Q: The target is a DUF1508 domain-containing protein from Mucilaginibacter, with the sequence MATENIKHYKFINSKTGNAIYYYSSSSTASAAELKQELEKIRDKVASENGVFMETVYWEEISEGPK

The starting antibody Fv is VH: EVQLVESGGVVVQPGGSLRLSCAASGFTLGSYDMSWVRQAPGKGLEWVSLIESILGRTYYADSVKGRFTISRDNSKNSLYLQMSSLRAEDTALYYCASYRNIDGDRYVPGMDVWGKGTTVTVSS VL: DIQMTQSPSSLSASVGDRVTITCQASQVGYLGPNWYQQKPGKAPKLLIYDASNLYTGVPSRFSGSGSGTDFTFTISSLQPEDIATYYCQQQNIPLLTFGPGTKVDIK

Modelled complex:
């Protein structure tokens, strides 16, 4: 049983097109709080992968791999 | 060579406590999501716990919530599983496993490096 | 709760046969399942991730497909070294449930 408010994101290296990390939000946060969270994660993902912050973007993953 | 080596498995009494260790070599453990997976004798695989690389958030299977704690020590390049209130059904071979990037770029959302496991036996 | 089932629980086939294993999730996840091979006395190996992606170094006779809740793992031509138990696993944080496994043997 998963919580109803968990959202899933992939972080993508725009130069390669590859997903370089997956992140699940555990939050009931407002849209603004969620954006701040994702920006923080993007910065850490960029740093851990040795790429510039502007190279990394995120996309929400819809439920189901269809 | 990339390697994970588990240790600390012993025979313990029900209600007892035990800490398992997993040492990584050939890669920086703290850069990757890590899991513990167990396998009871003659049974299938059961995921136990995960710790995230980026924020260090932890997740647990319902069967172990409140009794087990996953942690890591980056200075020792090691992952831990602190087990308490042990029960007979916790008897298993415990594997440490990591999630890694292919060629340092594409994240694989599956456990691609596994240790050989360490055996925990909970017996009265 | 996310539960995973696998079918069949075991099978026996001849070298060269096509082998098909199915996996069913109780609900749709945000990623497709992974497939692992476990030989007796050994740690599992990742073969397929996110339903259909072949992991690095895995022979091309292994493949995965499916969507929604229904997934299929295929060995196109069974080899003697493929004797193992195969597990599907849903990678859906916060739950990472394994299927019960399918034992594959050579007759």

A: All structures and binding changes here are computed predictions, not laboratory measurements.

Q: Numbering each chain sequentially, what does VL Y30N/L31F do?

A: Computed binding goes down sharply. In the starting design these CDR-L1 positions meet the target, Tyr30 against His8 and Ile61, and Leu31 against Tyr22. The variant has no reliable pose, so its contacts are unknown. Asparagine probably cannot replace the ring's broad surface, but the two substitutions are not separated.

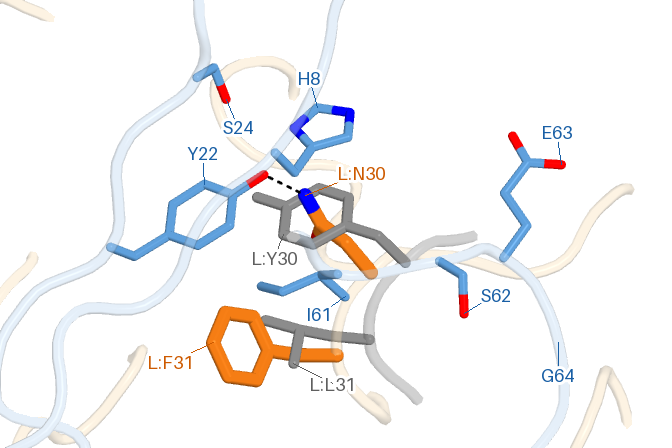
VL Y30N/L31F near target His8, Tyr22 and Ile61, with old side chains gray, new ones orange and target residues blue. These views use one predicted model apiece and draw its polar contacts as dashes; only those that persist from model to model count as bonds in the text.

Q: What about VH D33P with VL G32L?

A: The predicted effect is strongly negative, and the Fv cannot be placed with confidence. VH Asp33, in CDR-H1, lies against target Tyr21 and hydrogen-bonds to it, a bond proline's side chain cannot make. VL Gly32 only grazes target Pro65, though replacing a glycine could also reshape CDR-L1.

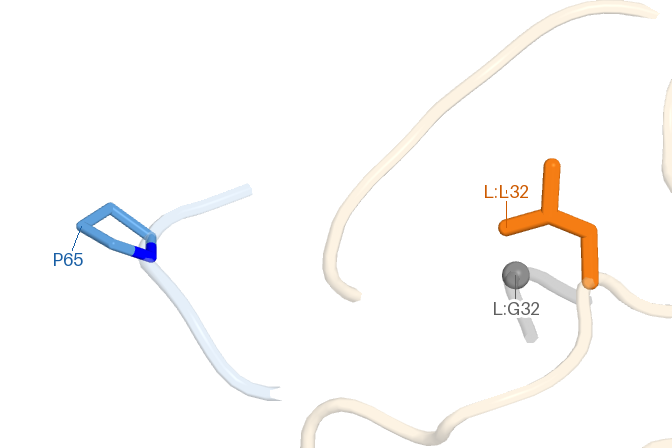
VL G32L beside target Pro65.

Q: And VH P109S with VL G32L?

A: This is predicted to impair binding severely, leaving no dependable pose. VH Pro109, in CDR-H3, rests on target Tyr22. Serine would give up both that nonpolar ring and its restraint on the backbone. G32L is a suspect too, being shared with the previous variant.

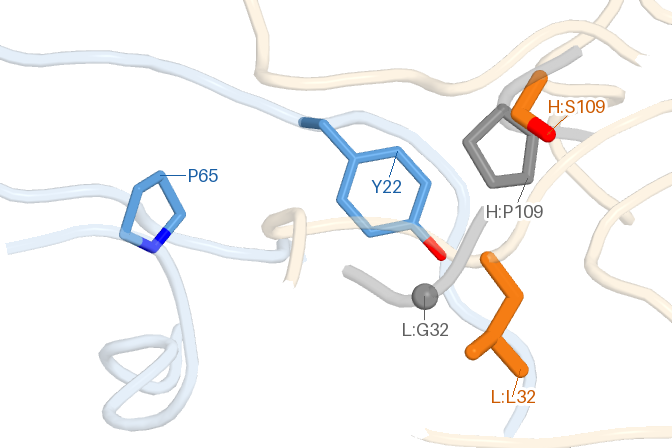
VH P109S and VL G32L with target Tyr22 and Pro65.

Q: How does VH Y59R with VL L31F fare?

A: Computed binding falls steeply, and the pose is unresolved. VH Tyr59, in CDR-H2, only brushes target Ser24, while VL Leu31 sits against target Tyr22. A rigid phenyl ring may fit there less easily than leucine, but the old contacts do not settle the cause.

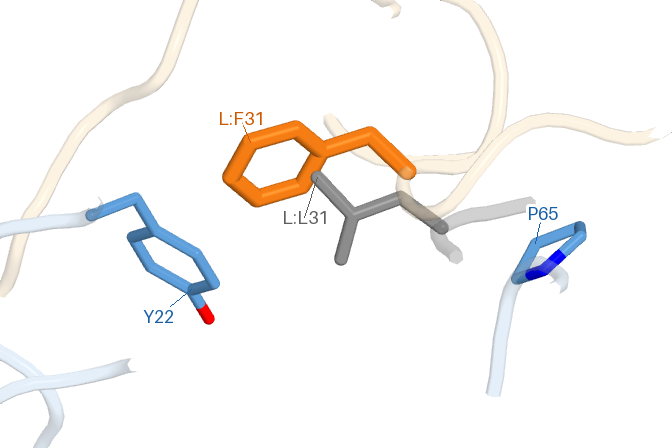
VL L31F near target Tyr22 and Pro65.

Q: What happens with VH I54R and VL Y30N?

A: The predicted effect is heavily negative, with no trustworthy pose. VH Ile54, in CDR-H2, nestles between target Tyr21 on a strand and Ile41, Lys44, Val45 and Glu48 on a helix. A long, charged arginine seems ill suited to that largely nonpolar niche. Y30N also removes the VL ring that meets target His8 and Ile61.

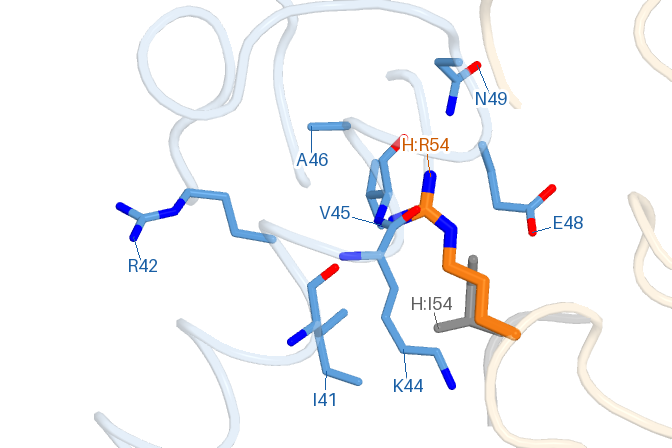
VH I54R, with the variant laid onto the earlier pose, near target Ile41, Lys44, Val45 and Glu48.

Q: What does VH R57K with VL P94Q give?

A: Computed binding goes down. VH Arg57, in CDR-H2, lies along target Tyr23 and hydrogen-bonds to it and to the Ser24 backbone. Lysine keeps the Tyr23 interactions and adds a salt bridge to target Glu37, but loses the Ser24 bond. VL Gln94, in CDR-L3, bonds to the backbone of target Tyr22 and Ser24, where proline had no steady contact. The contacts leave the drop unexplained, although burying polar groups may cost more than their new bonds repay.

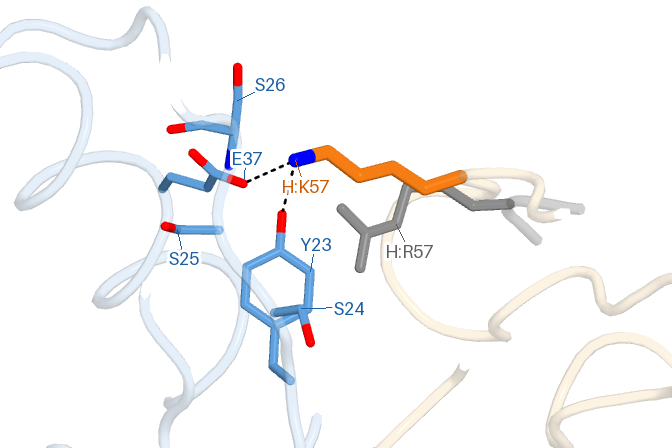
VH R57K near target Tyr23, Ser24 and Glu37.

Q: What about VL G29Y/L31F?

A: It is predicted to impair binding. VL Gly29 makes a backbone hydrogen bond with target Gly64, whereas Tyr29 only skims Gly64 and Pro65. VL Phe31 keeps target Tyr22 and adds Ile61, so phenylalanine can be accommodated. However, VH Arg57 loses its bond to target Tyr23, and VH Ile54 and Asp105 lose some packing, suggesting that the whole Fv shifts.

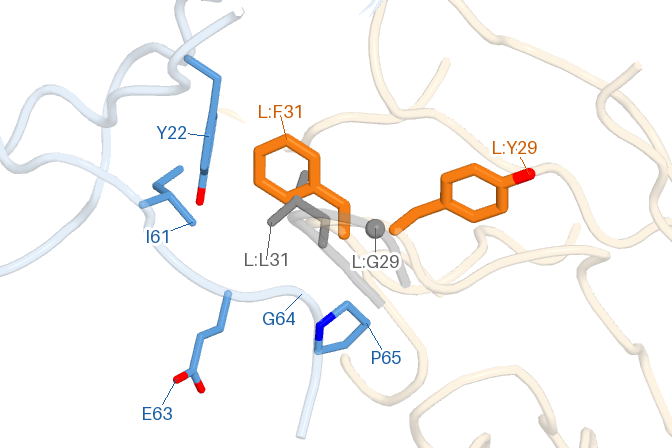
VL G29Y/L31F with target Tyr22, Ile61, Gly64 and Pro65.

Q: And VH Y59R/D105N?

A: The predicted effect is negative. VH Asp105, in CDR-H3, hydrogen-bonds to target Asn13, Thr16 and Asn18. Asparagine is nearly the same size but loses these bonds, suggesting that the site wants a carboxylate's acceptor oxygens. VH Arg59 brushes target Ser24 just as tyrosine did. Elsewhere, VH Asn101 gains a bond to target Asn49, while VL Gly29 loses its bond to target Gly64.

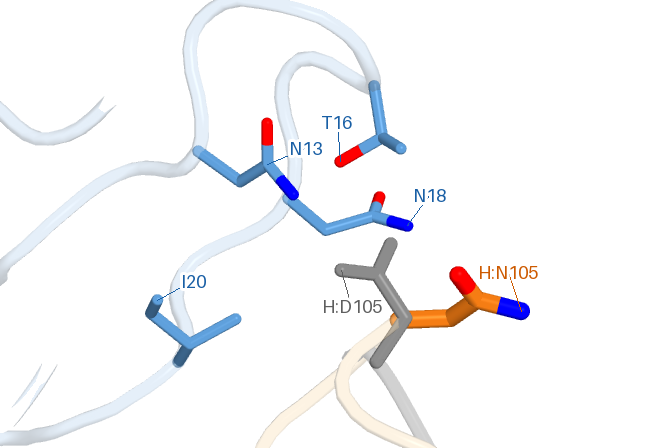
VH D105N among target Asn13, Thr16, Asn18 and Ile20.

Q: What comes of VH D105R with VL G29L?

A: Computed binding drops. VH Arg105 makes only glancing contact with target Asn18 and Ile20, and the aspartate's hydrogen bonds are gone, as might be expected when a long donor replaces a short acceptor. VL Leu29 also gives up the backbone bond to target Gly64, so either loss could matter.

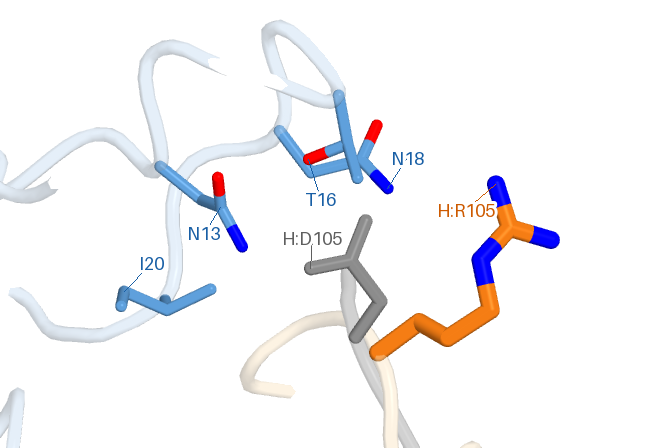
VH D105R near target Asn13, Thr16, Asn18 and Ile20.

Q: How about VL Y30L/L95M?

A: The predicted effect is large and negative, and no credible pose emerges. VL Leu95, in CDR-L3, has no stable target contact, which makes the loss of VL Tyr30 the likelier cause. Neither leucine nor asparagine seems to replace its flat ring against target His8 and Ile61, though neither appears alone.

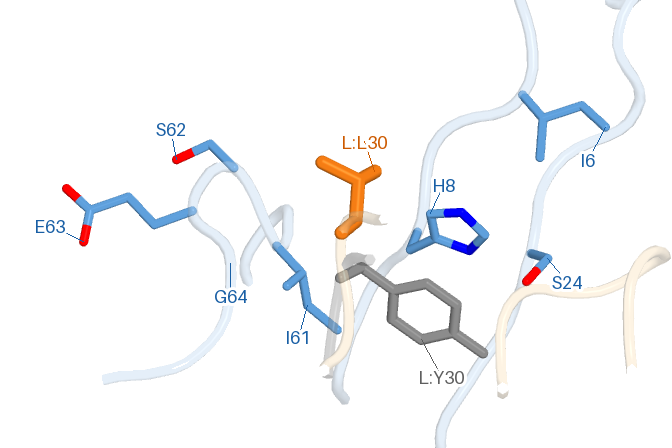
VL Y30L near target His8 and Ile61.

Q: What does VH Y107L/P109M do?

A: Computed binding plunges, and the complex is too uncertain to read. VH Tyr107 spreads across target Ile20, Tyr21 and Tyr22 and pairs its backbone with target Ala19, while VH Pro109 also meets Tyr22. Both replacements are hydrophobic, so ring shape and CDR-H3 stiffness probably matter beyond greasiness.

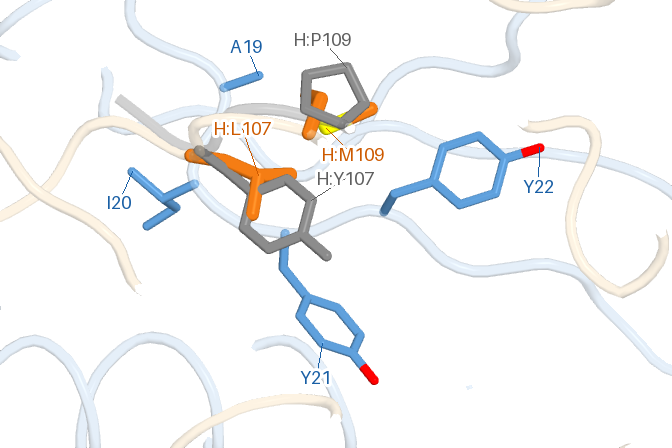
VH Y107L/P109M beside target Ala19, Ile20, Tyr21 and Tyr22.

Q: And VH R57F with VL L31T?

A: This pair is predicted to impair binding greatly, with no convincing pose. Phenylalanine might lie against target Tyr23, but cannot make VH Arg57's hydrogen bonds to Tyr23 and Ser24. Threonine, shorter and more polar than VL Leu31, would probably cover target Tyr22 less well.

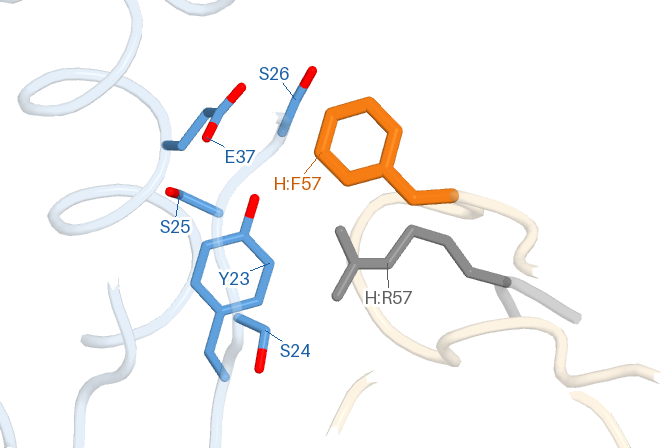
VH R57F near target Tyr23, Ser24 and Glu37.

Q: What about VL G32F/P94Y?

A: Computed binding declines. Neither new ring finds a steady target contact, and VL position 32 loses its light touch on target Pro65. Meanwhile VH Arg57 loses its bond to target Tyr23, and VH Asp105 its bond to target Asn13 and its packing against Asn18. Replacing glycine and proline may alter the VL loops enough to disturb distant contacts.

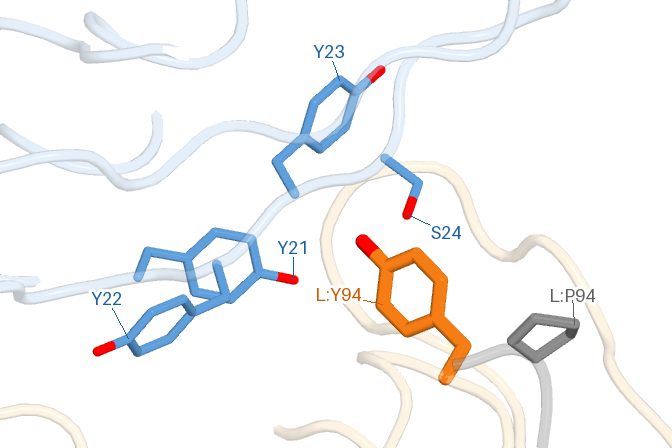
VL P94Y, with the old binder laid onto the new pose, near target Tyr21 through Ser24.

Q: How does VH D105E/Y107G fare?

A: The predicted effect is negative. VH Glu105 keeps the charge but only skirts target Thr16, Asn18 and Ile20, without the hydrogen bonds, suggesting that aspartate's length matters too. VH Gly107 retains the backbone bond to target Ala19, which needs no side chain, but leaves target Ile20, Tyr21 and Tyr22 without the ring's packing.

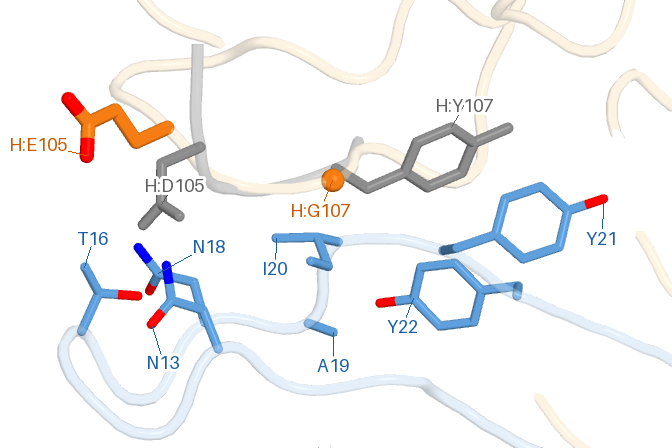
VH D105E/Y107G with target Asn13, Thr16 and Asn18 through Tyr22.

Q: What happens with VH S53K and VL L31M?

A: Computed binding goes up, and this variant becomes the incumbent. VH Ser53, in CDR-H2, hardly reaches target Tyr21. Lysine lays its long chain against that ring and forms a salt bridge with Glu48 on the target helix. VL Met31 keeps leucine's contact with target Tyr22, while VH Ile54 loses target Val45. The lysine's new contacts plausibly explain the gain, although the flexible methionine may contribute.

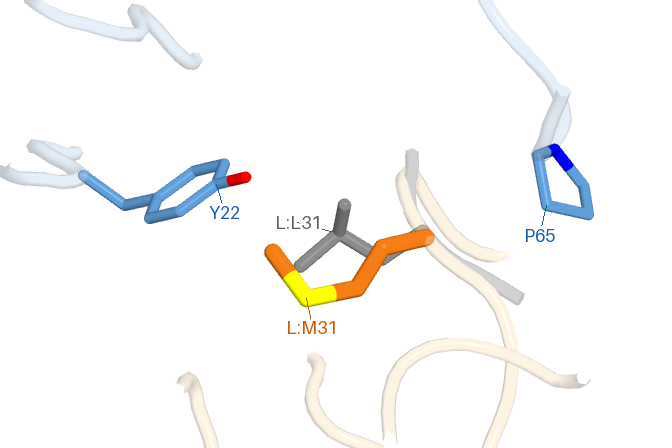
VL L31M near target Tyr22 and Pro65.

Q: On that background, what do VH L29F and VL G29F do?

A: They are predicted to improve binding, and both are carried into the new incumbent. Neither position, in CDR-H1 and CDR-L1 respectively, holds a steady target contact before or after. VL Gly29 had already lost its bond to target Gly64, so replacing it may cost less than it did earlier. Contacts do not explain the gain; better support of the loops is one possibility.

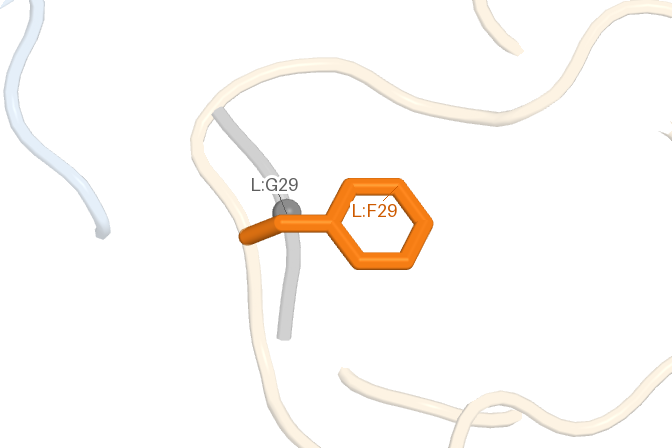
VL G29F, with no target residue close enough to be drawn.

Q: And VH E52I/I54N?

A: Computed binding goes down drastically, with no reliable pose, so the incumbent stays. VH Ile54 sits against target Tyr21, Ile41 and Lys44, and asparagine, like arginine earlier, would put a polar group into that niche. VH Glu52 has no steady target contact, but replacing it could disturb CDR-H2.

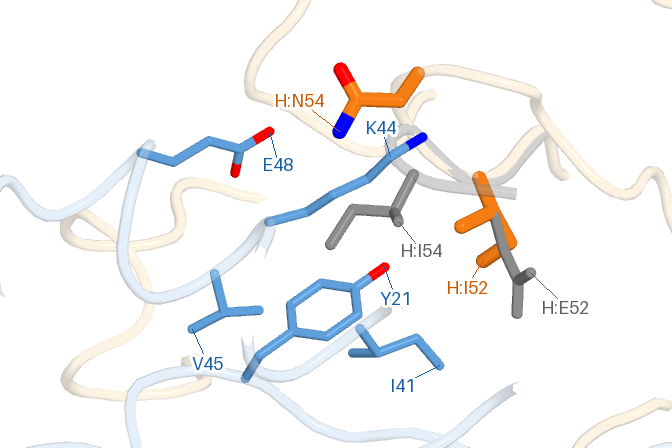
VH E52I/I54N, with the variant laid onto the earlier pose, near target Tyr21, Ile41 and Lys44.

Q: Which design comes out best overall?

A: The one with VH L29F/S53K and VL G29F/L31M. Its predicted binding is far better than the starting design's, and its interface is modelled with confidence. Its sequence is VH: EVQLVESGGVVVQPGGSLRLSCAASGFTFGSYDMSWVRQAPGKGLEWVSLIEKILGRTYYADSVKGRFTISRDNSKNSLYLQMSSLRAEDTALYYCASYRNIDGDRYVPGMDVWGKGTTVTVSS VL: DIQMTQSPSSLSASVGDRVTITCQASQVFYMGPNWYQQKPGKAPKLLIYDASNLYTGVPSRFSGSGSGTDFTFTISSLQPEDIATYYCQQQNIPLLTFGPGTKVDIK

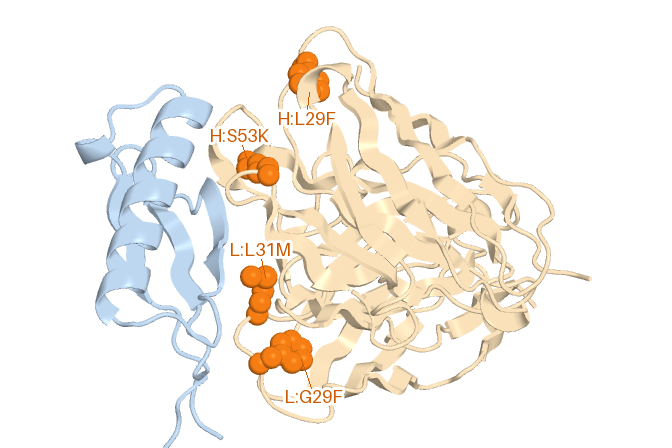
The whole final complex, with the target pale blue, the binder pale orange and side chains that differ from the start as orange spheres.

Q: What does this target want from a binder?

A: The predictions favor covering the target strand from Ile20 to Ser24 with well-fitted rings and nonpolar chains. VH Tyr107 spans target Ile20 to Tyr22, with VH Pro109 and a flexible VL Met31 also on Tyr22. VH Ile54 fills the niche beside the target helix, and VL Tyr30 covers target His8 and Ile61.

Around these, they favor precisely placed polar groups: VH Asp33 at target Tyr21, VH Lys53 reaching target Glu48, VH Arg57 at target Tyr23 and Ser24, and the short carboxylate of VH Asp105 at target Asn13, Thr16 and Asn18. Phenylalanine at position 29 of both chains accompanies a predicted gain without direct contact.

They disfavor polar residues at VH 54, smaller side chains at VH 107 or VL 30, even conservative changes at VH 105, bulk at VL 32, and replacing the prolines at VH 109 and VL 94. Because all substitutions come in pairs, each single-position preference remains an inference.